# Antibody Fv variants against a putative gamma-glutamylcyclotransferase

The target is a putative bacterial gamma-glutamylcyclotransferase. The site spans a loop near its N-terminus and neighbouring loops, strands and helices. Every structure and binding outcome described here comes from computational prediction, not measurement.

Target sequence: MERLFVYGTLAPGRSNHYVLEDISGNWEAATLTAYMLDEGWGLEQGFPGIVPSDEGKEVRGSVFSSDHLSEYWSMIDEFEGSDYQRVLVQVRIESDEVIEAYVYALAT

Starting Fv: VH: QITLKESGPTLVKPTQTLTLTCTFSGFSLTNTHIELSWIRQPPGKALEWLASIDARDHQFYNPSLKSRLTVTKDTSKNQVVLTMTNMDPVDTATYYCARLDFDTFSYWGQGTLVTVSS VL: DIQMTQSPSSLSTSVGDRVTITCRASQDIRFRLAWYQQKPGKAPKLLIYDIDDLQSGVASRFSGSGSGTDFTFTISSLQPEDVATYFCQQGSNVPTTFGQGTKLEIK

This is the structural model for those sequences.
């Protein structure tokens, strides 16, 4: 079981959801702590995104959980491109449980 | 500094095809979470999203207008082009180019008023 | 398509007053709700995204709240430069849709 935290267009109902649509799995609401584009440094790079940090703010999103994500990481990495990097983070789901998930954060 | 600017005709006759160009600067359309969008606003009415195009040349269209719309890009010129066929007086509106950052429109052009009349 | 319905359609009030505008979605849009300001003859300006997050450079008198289908936009103390039309936008589902707007004027 691997997990992907999504805070943008990959979410259900959004324009790029087709990237994940064929992967069997479950969605649930979640949050993580990060700096966002509107925190200053993201605007310097000119691209939308987050940088996970305990000093950031709560970012709302969704977690996709699937036994099949390992088969698709290369495709999703290629879709996200070099502006982003896939990193493992702690996310909070609605039950208040903290779980591990990958997120595509702004690359360093 | 990110800027967007719409250009094209301001007067179009019914049945003609409208072609609008958005010229942008301060960024390249290379990021997968940025889309360039066309949004219109009839006088005194709500904004209506028309179409978007992303870095991978994936186009999205408002289903209610899809048969009339084509969006394309020219990366060498930093331009996105909207074509809308069979114009009618009800299509009179200010047409905006806007940059979608994930799910919100963070940057807008000044808009161009297009009047459709005989 | 998700319909966004705003209330009121227009509002006239005094400098320093608290202003409240509501937006209702025809179905659950989770947290994908933004608020824009549009001054006469100008393009819209993003004020608030994700219900209650202020865009960089936006004054703290602007705030948002709500969940699911019912959302509220507030100006805590109206200023003269706040004369504008305000609208909500849902970014949950394609096509993205906007409220019809609330025209705010000063008495």
């Amino acid at each position: 079981m691997e997990r992907l935290f999504v805070y943008g267009t990959l979410a259900p109902g959004r324009s790029n959801h087709y990237v994940l649509e064929d992967i069997s799995g479950n969605w649930e609401a979640a949050t993580l702590t990060a700096y966002m584009l509107d925190e200053g440094w993201g605007l310097e790079q000119g691209f939308p995104g987050i940088v996970p940090s305990d000093e950031g703010k709560e970012v709302r999103g969704s977690v996709f959980s699937s036994d099949h994500l390992s088969e698709y990481w290369s495709m999703i990495d290629e879709f996200e491109g070099s502006d982003y990097q896939r990193v493992l983070v702690q996310v909070r789901i609605e039950s208040d449980e903290v779980i591990e998930a990958y997120v595509y954060a702004l690359a360093t | 500094q990110i800027t967007l600017k719409e250009s094209g005709p301001t007067l179009v006759k019914p049945t003609q095809t409208l072609t609008l160009t958005c010229t942008f600067s301060g960024f390249s359309l290379t990021n997968t979470h940025i889309e360039l969008s066309w949004i219109r606003q009839p006088p005194g009415k709500a904004l209506e999203w028309l179409a978007s195009i992303d870095a991978r040349d994936h186009q999205f269209y408002n289903p209610s207008l899809k048969s009339r719309l084509t969006v394309t890009k020219d990366t060498s010129k930093n331009q996105v082009v909207l074509t809308m066929t069979n114009m009618d007086p009800v299509d009179t509106a200010t047409y905006y180019c806007a940059r979608l950052d994930f799910d919100t429109f963070s940057y807008w052009g000044q808009g161009t008023l297009v009047t459709v009349s005989s | 398509d998700i319909q966004m319905t705003q209330s009121p359609s227009s509002l006239s009030t005094s400098v320093g007053d608290r202003v409240t505008i509501t937006c209702r979605a025809s179905q659950d849009i989770r947290f994908r709700l933004a608020w824009y300001q549009q001054k006469p003859g100008k393009a819209p300006k993003l004020l608030i995204y994700d219900i209650d997050d202020l865009q960089s450079g936006v004054a703290s008198r602007f705030s948002g709240s709500g969940s699911g289908t019912d959302f509220t936009f507030t100006i805590s103390s109206l200023q003269p430069e706040d004369v504008a039309t305000y609208f909500c936008q849902q970014g949950s589902n394609v096509p993205t849709t906007f409220g019809q707007g609330t025209k705010l004027e000063i008495k």

Binder residues are marked HC (heavy chain) or LC (light chain), and unmarked residues belong to the target. Numbering runs sequentially along each chain. Each variant is built on and compared with the template, the best design so far.

## CDR-H3

HC R99F and HC F102Y come together. The arginine hydrogen-bonds to the target's G46 backbone, while the phenylalanine lies against Y7, G8, P48 and G49. The pair is predicted to be deleterious and is dropped. HC F99 meets L43 instead, HC Y102 bonds to the G49 backbone, and HC N31 loses its bond to D83. Either new ring may fit poorly, but their effects cannot be separated.

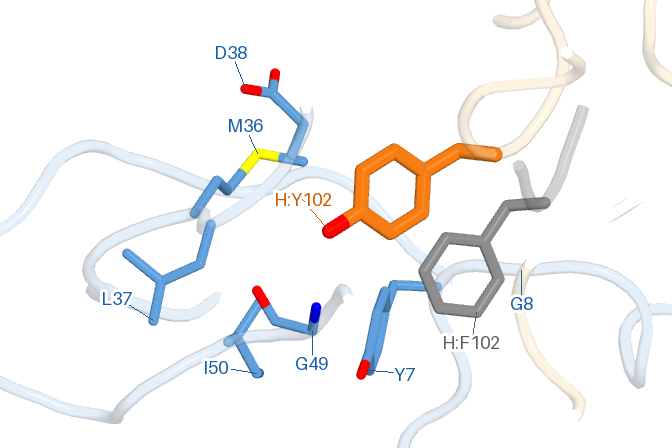
HC F102Y, with the old side chain gray, the new one orange, and target residues including Y7, M36 and G49 blue. Only one of the repeated predictions is pictured each time, with dashes for its possible hydrogen bonds; the text follows the consensus of the predictions, so the two can differ.

HC F102Q replaces the same ring with a polar amide. The change is predicted to be neutral, so the template stays. Glutamine gives up the ring's packing but keeps this position's backbone hydrogen bond to R14, which may matter more.

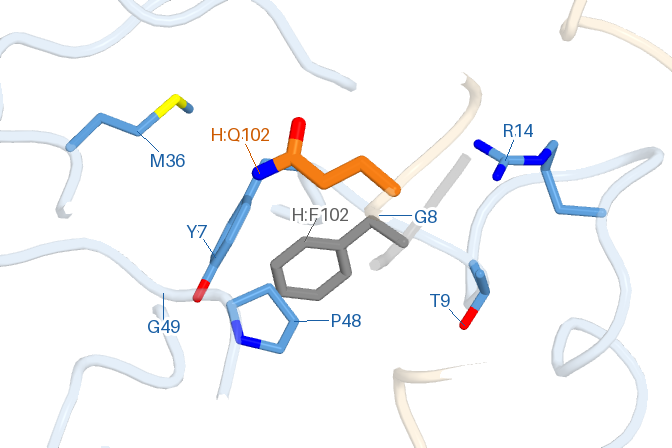
HC F102Q among target Y7, R14, P48 and G49.

## CDR-L1 and the N-terminal loop

LC R32M replaces an arginine that sits close to target R14. This variant is predicted to bind more tightly and becomes the template. Methionine only grazes A11 and R14, so relief of repulsion between positive charges is the likely benefit. LC R30 also gains a hydrogen bond to the P12 backbone, and LC D53 a salt bridge to R60.

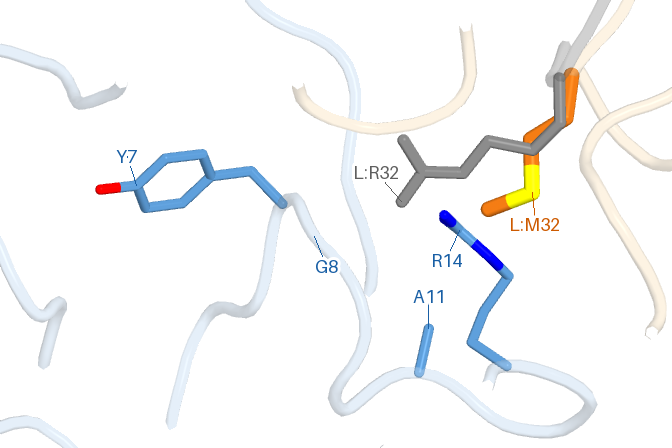
LC R32M beside target A11 and R14.

LC R30S shortens the side chain that now reaches P12. The result is expected to be a much weaker binder and is discarded. Serine makes no lasting contact, and the bridge from LC D53 to R60 disappears. Arginine's reach probably helps anchor the light chain.

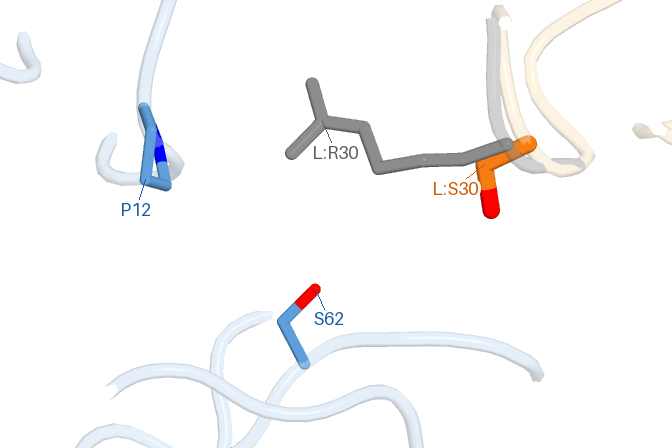
LC R30S near target P12 and S62.

## The edges of CDR-H3 and CDR-L3

HC S106L changes a serine in marginal contact with D38, and LC T96S a threonine with no stable target partner. Together they are predicted to be beneficial, and both are carried forward. Neither gains contacts itself, but HC H33 now meets Y7, HC D101 meets P48, and LC Y49 bonds to E39. The effect may be indirect, and neither substitution can take sole credit.

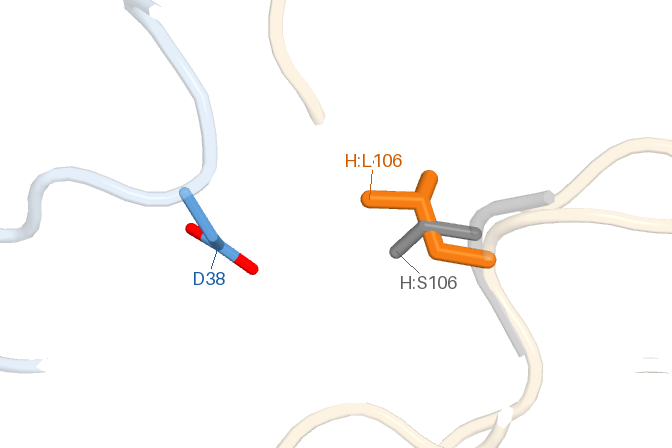
HC S106L beside target D38.

## CDR-H2

HC H58A removes an imidazole that rests against Y18 and hydrogen-bonds to it. Predicted binding is about the same, and the template is retained. Alanine loses the contact, and HC R56 loses its bonds to the E78 and F79 backbones, suggesting that these interactions are dispensable.

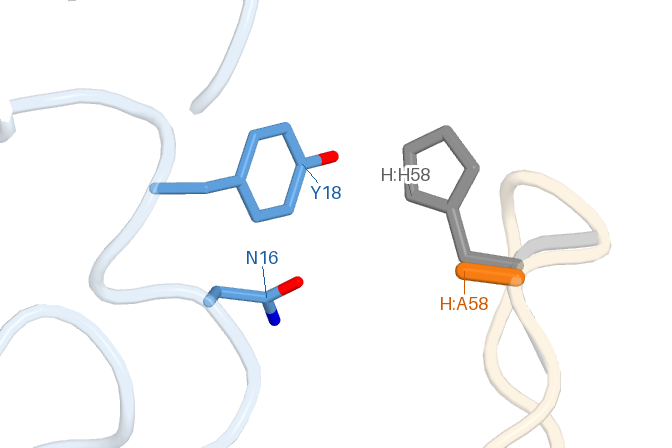
HC H58A near target N16 and Y18.

HC F60M exchanges a ring lying against S15 for a flexible side chain. Expected to be a stronger binder, this variant becomes the template. Methionine only brushes S15, while HC T32 shifts its hydrogen bond from the backbone of E80 to that of F79. A slimmer residue may let the heavy chain settle more comfortably.

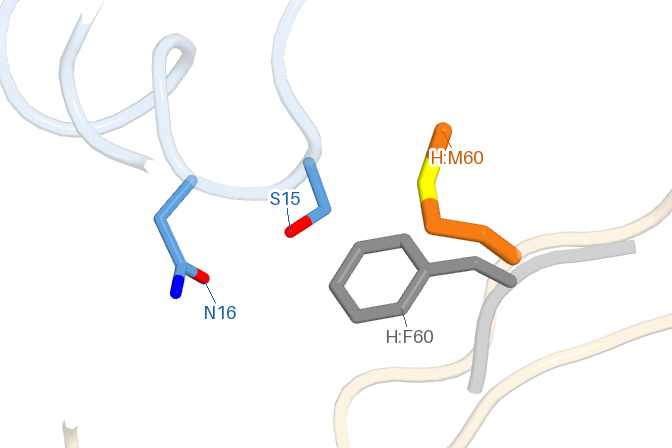
HC F60M beside target S15 and N16.

HC R56L replaces an arginine that contacts F79 and bonds to the E78 and F79 backbones. It is predicted to be neutral and is not adopted. Leucine cannot make those bonds but still leans on F79, which may be enough.

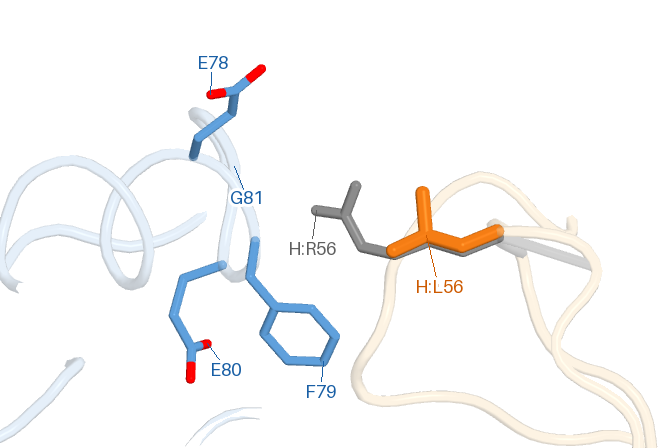
HC R56L near target E78, F79 and E80.

HC M60L puts a branched residue where methionine skims S15. The variant is expected to bind about as well, so methionine stays. Leucine sits more firmly against S15, while HC H33 loses contact with Y7 and P48. Both non-aromatic side chains appear to suit this spot.

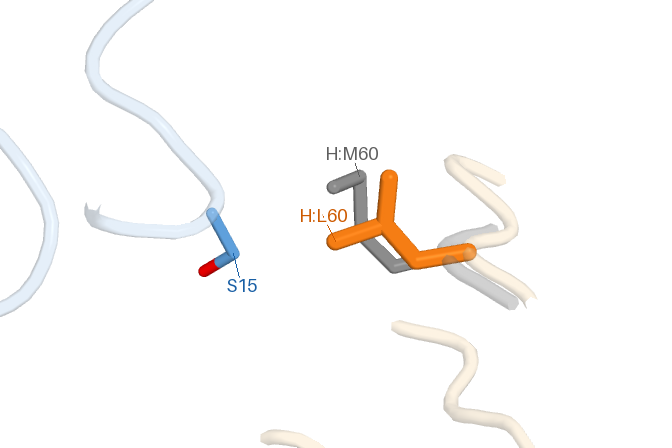
HC M60L beside target S15.

## Across the heavy-chain loops and CDR-L2

HC T32Y enlarges a threonine that bonds to the F79 backbone and touches E80 and Y84. This is predicted to be neutral, leaving the template unchanged. Tyrosine lies along F79, E80 and G81, perhaps offsetting the lost bond with packing.

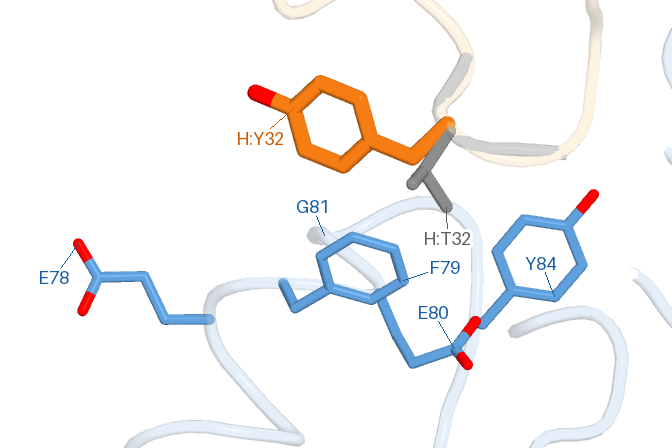
HC T32Y among target F79, E80, G81 and Y84.

HC H58R swaps the histidine against Y18 for a longer, positively charged residue. The variant is predicted to bind far more weakly and is dropped. Arginine keeps the Y18 contact and adds a bond to the S15 backbone. However, HC T32 trades F79 for N16, and HC H33 trades Y7 and P48 for T9. Since alanine is tolerated, the likely cost is arginine disturbing how CDR-H1 sits.

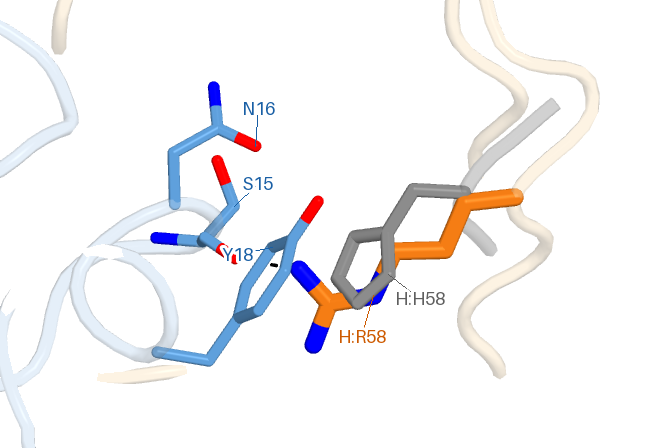
HC H58R near target S15, N16 and Y18.

HC R99V replaces the arginine bonded to the G46 backbone, while LC D53S replaces the aspartate bridging K57 and R60. The combination is predicted to be neutral and is not kept. Serine makes only glancing contact with R60, but HC V99, HC I2 and HC F27 all meet W41. This hydrophobic packing may balance the lost polar contacts.

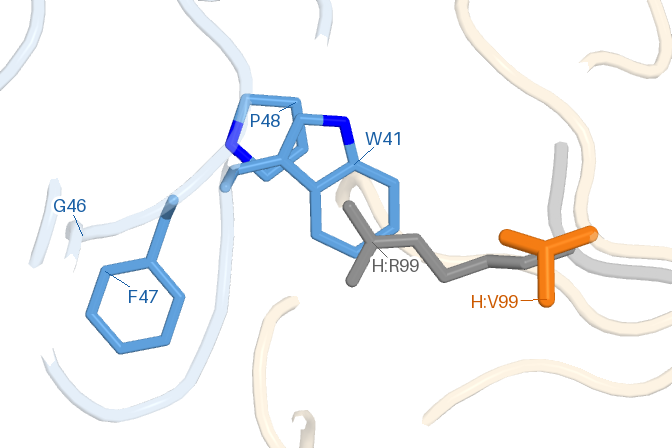
HC R99V among target W41, G46 and F47.

HC I34W introduces a bulky indole where isoleucine nestles against F47 and P48. Little change in binding is predicted, and the template stands. Tryptophan finds no steady partner, and HC N31 loses its bonds to D83 and Y84. New bonds from HC H33, HC H58 and HC R99 to the target backbone may compensate.

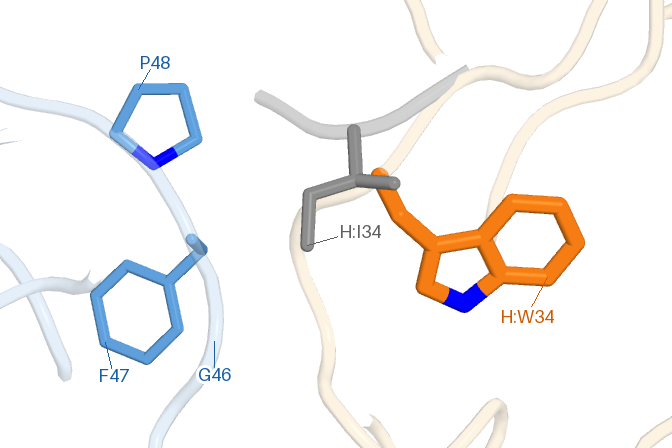
HC I34W beside target F47 and P48.

HC L29F, at a position without stable target contact, is paired with HC H58R, at the histidine touching Y18. The pair is predicted to be strongly deleterious and is discarded. HC F29 remains unengaged, HC R58 again bonds to the S15 backbone, and CDR-H1 contacts again move toward N16 and T9. The resemblance to HC H58R alone points to the arginine.

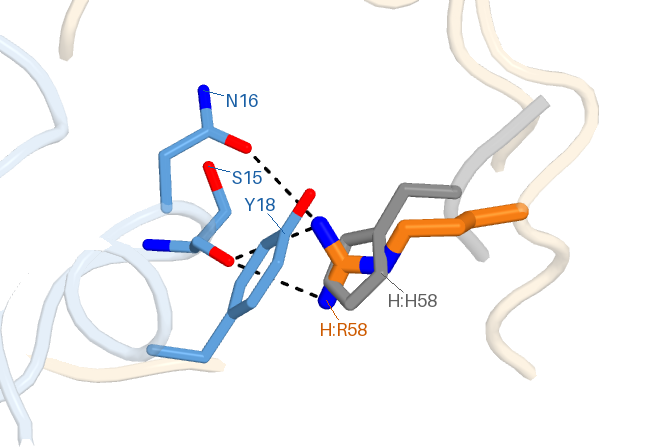
HC H58R in the paired variant, with target S15, N16 and Y18.

HC R56F replaces the arginine bonded to the E78 and F79 backbones, and HC Y107F a tyrosine with no regular target contact. This variant is expected to be a weaker binder and is set aside. HC F56 rests on F79, HC F107 grazes L43, and LC R30 leaves P12 for A29, G61 and S62. That distant shift may contribute, but neither substitution is isolated.

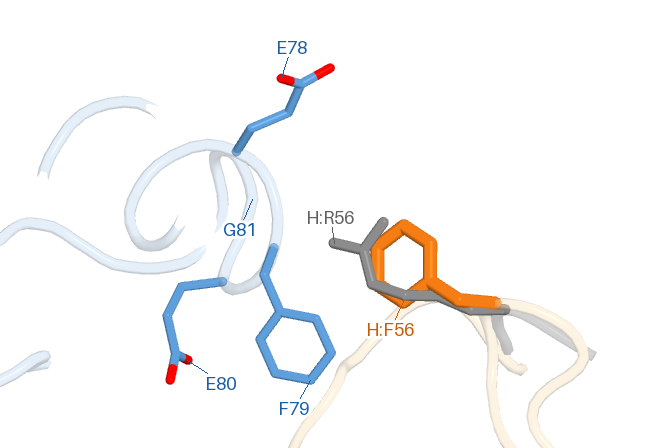
HC R56F near target E78, F79 and E80.

## The whole interface

The best design carries LC R32M, LC T96S, HC F60M and HC S106L. It is predicted to bind far more tightly than the start, with a confidently modelled interface.

Final Fv: VH: QITLKESGPTLVKPTQTLTLTCTFSGFSLTNTHIELSWIRQPPGKALEWLASIDARDHQMYNPSLKSRLTVTKDTSKNQVVLTMTNMDPVDTATYYCARLDFDTFLYWGQGTLVTVSS VL: DIQMTQSPSSLSTSVGDRVTITCRASQDIRFMLAWYQQKPGKAPKLLIYDIDDLQSGVASRFSGSGSGTDFTFTISSLQPEDVATYFCQQGSNVPSTFGQGTKLEIK

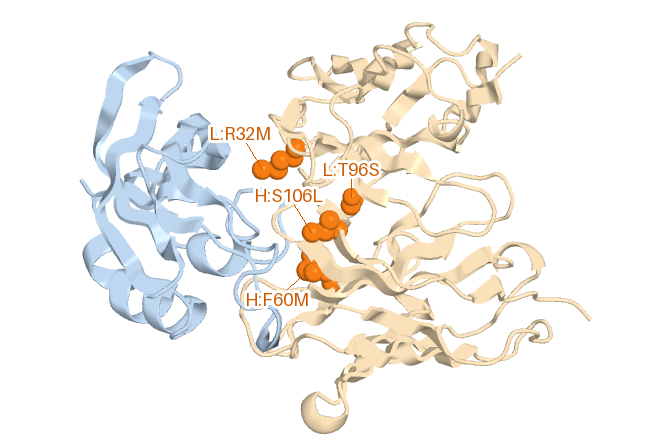
The final complex, with the target pale blue, the binder pale orange and the substituted side chains as orange spheres.

The predictions favor an uncharged residue at LC 32 beside R14, a long hydrogen-bond donor at LC 30 reaching P12, and methionine or leucine at HC 60. They also favor HC L106 with LC S96, supported only as a pair.

Much of the modelled interface rests on HC N31 and HC H33 bonding to D83, Y84 and E80, light-chain aspartates facing K57 and R60, and backbone bonds from both CDR3 loops to G13 and R14. HC 32, HC 34, HC 56 and HC 102 each tolerate a quite different side chain, without gain. The predictions argue against arginine at LC 32 or HC 58, serine at LC 30, and the aromatic pairs HC R99F with HC F102Y and HC R56F with HC Y107F.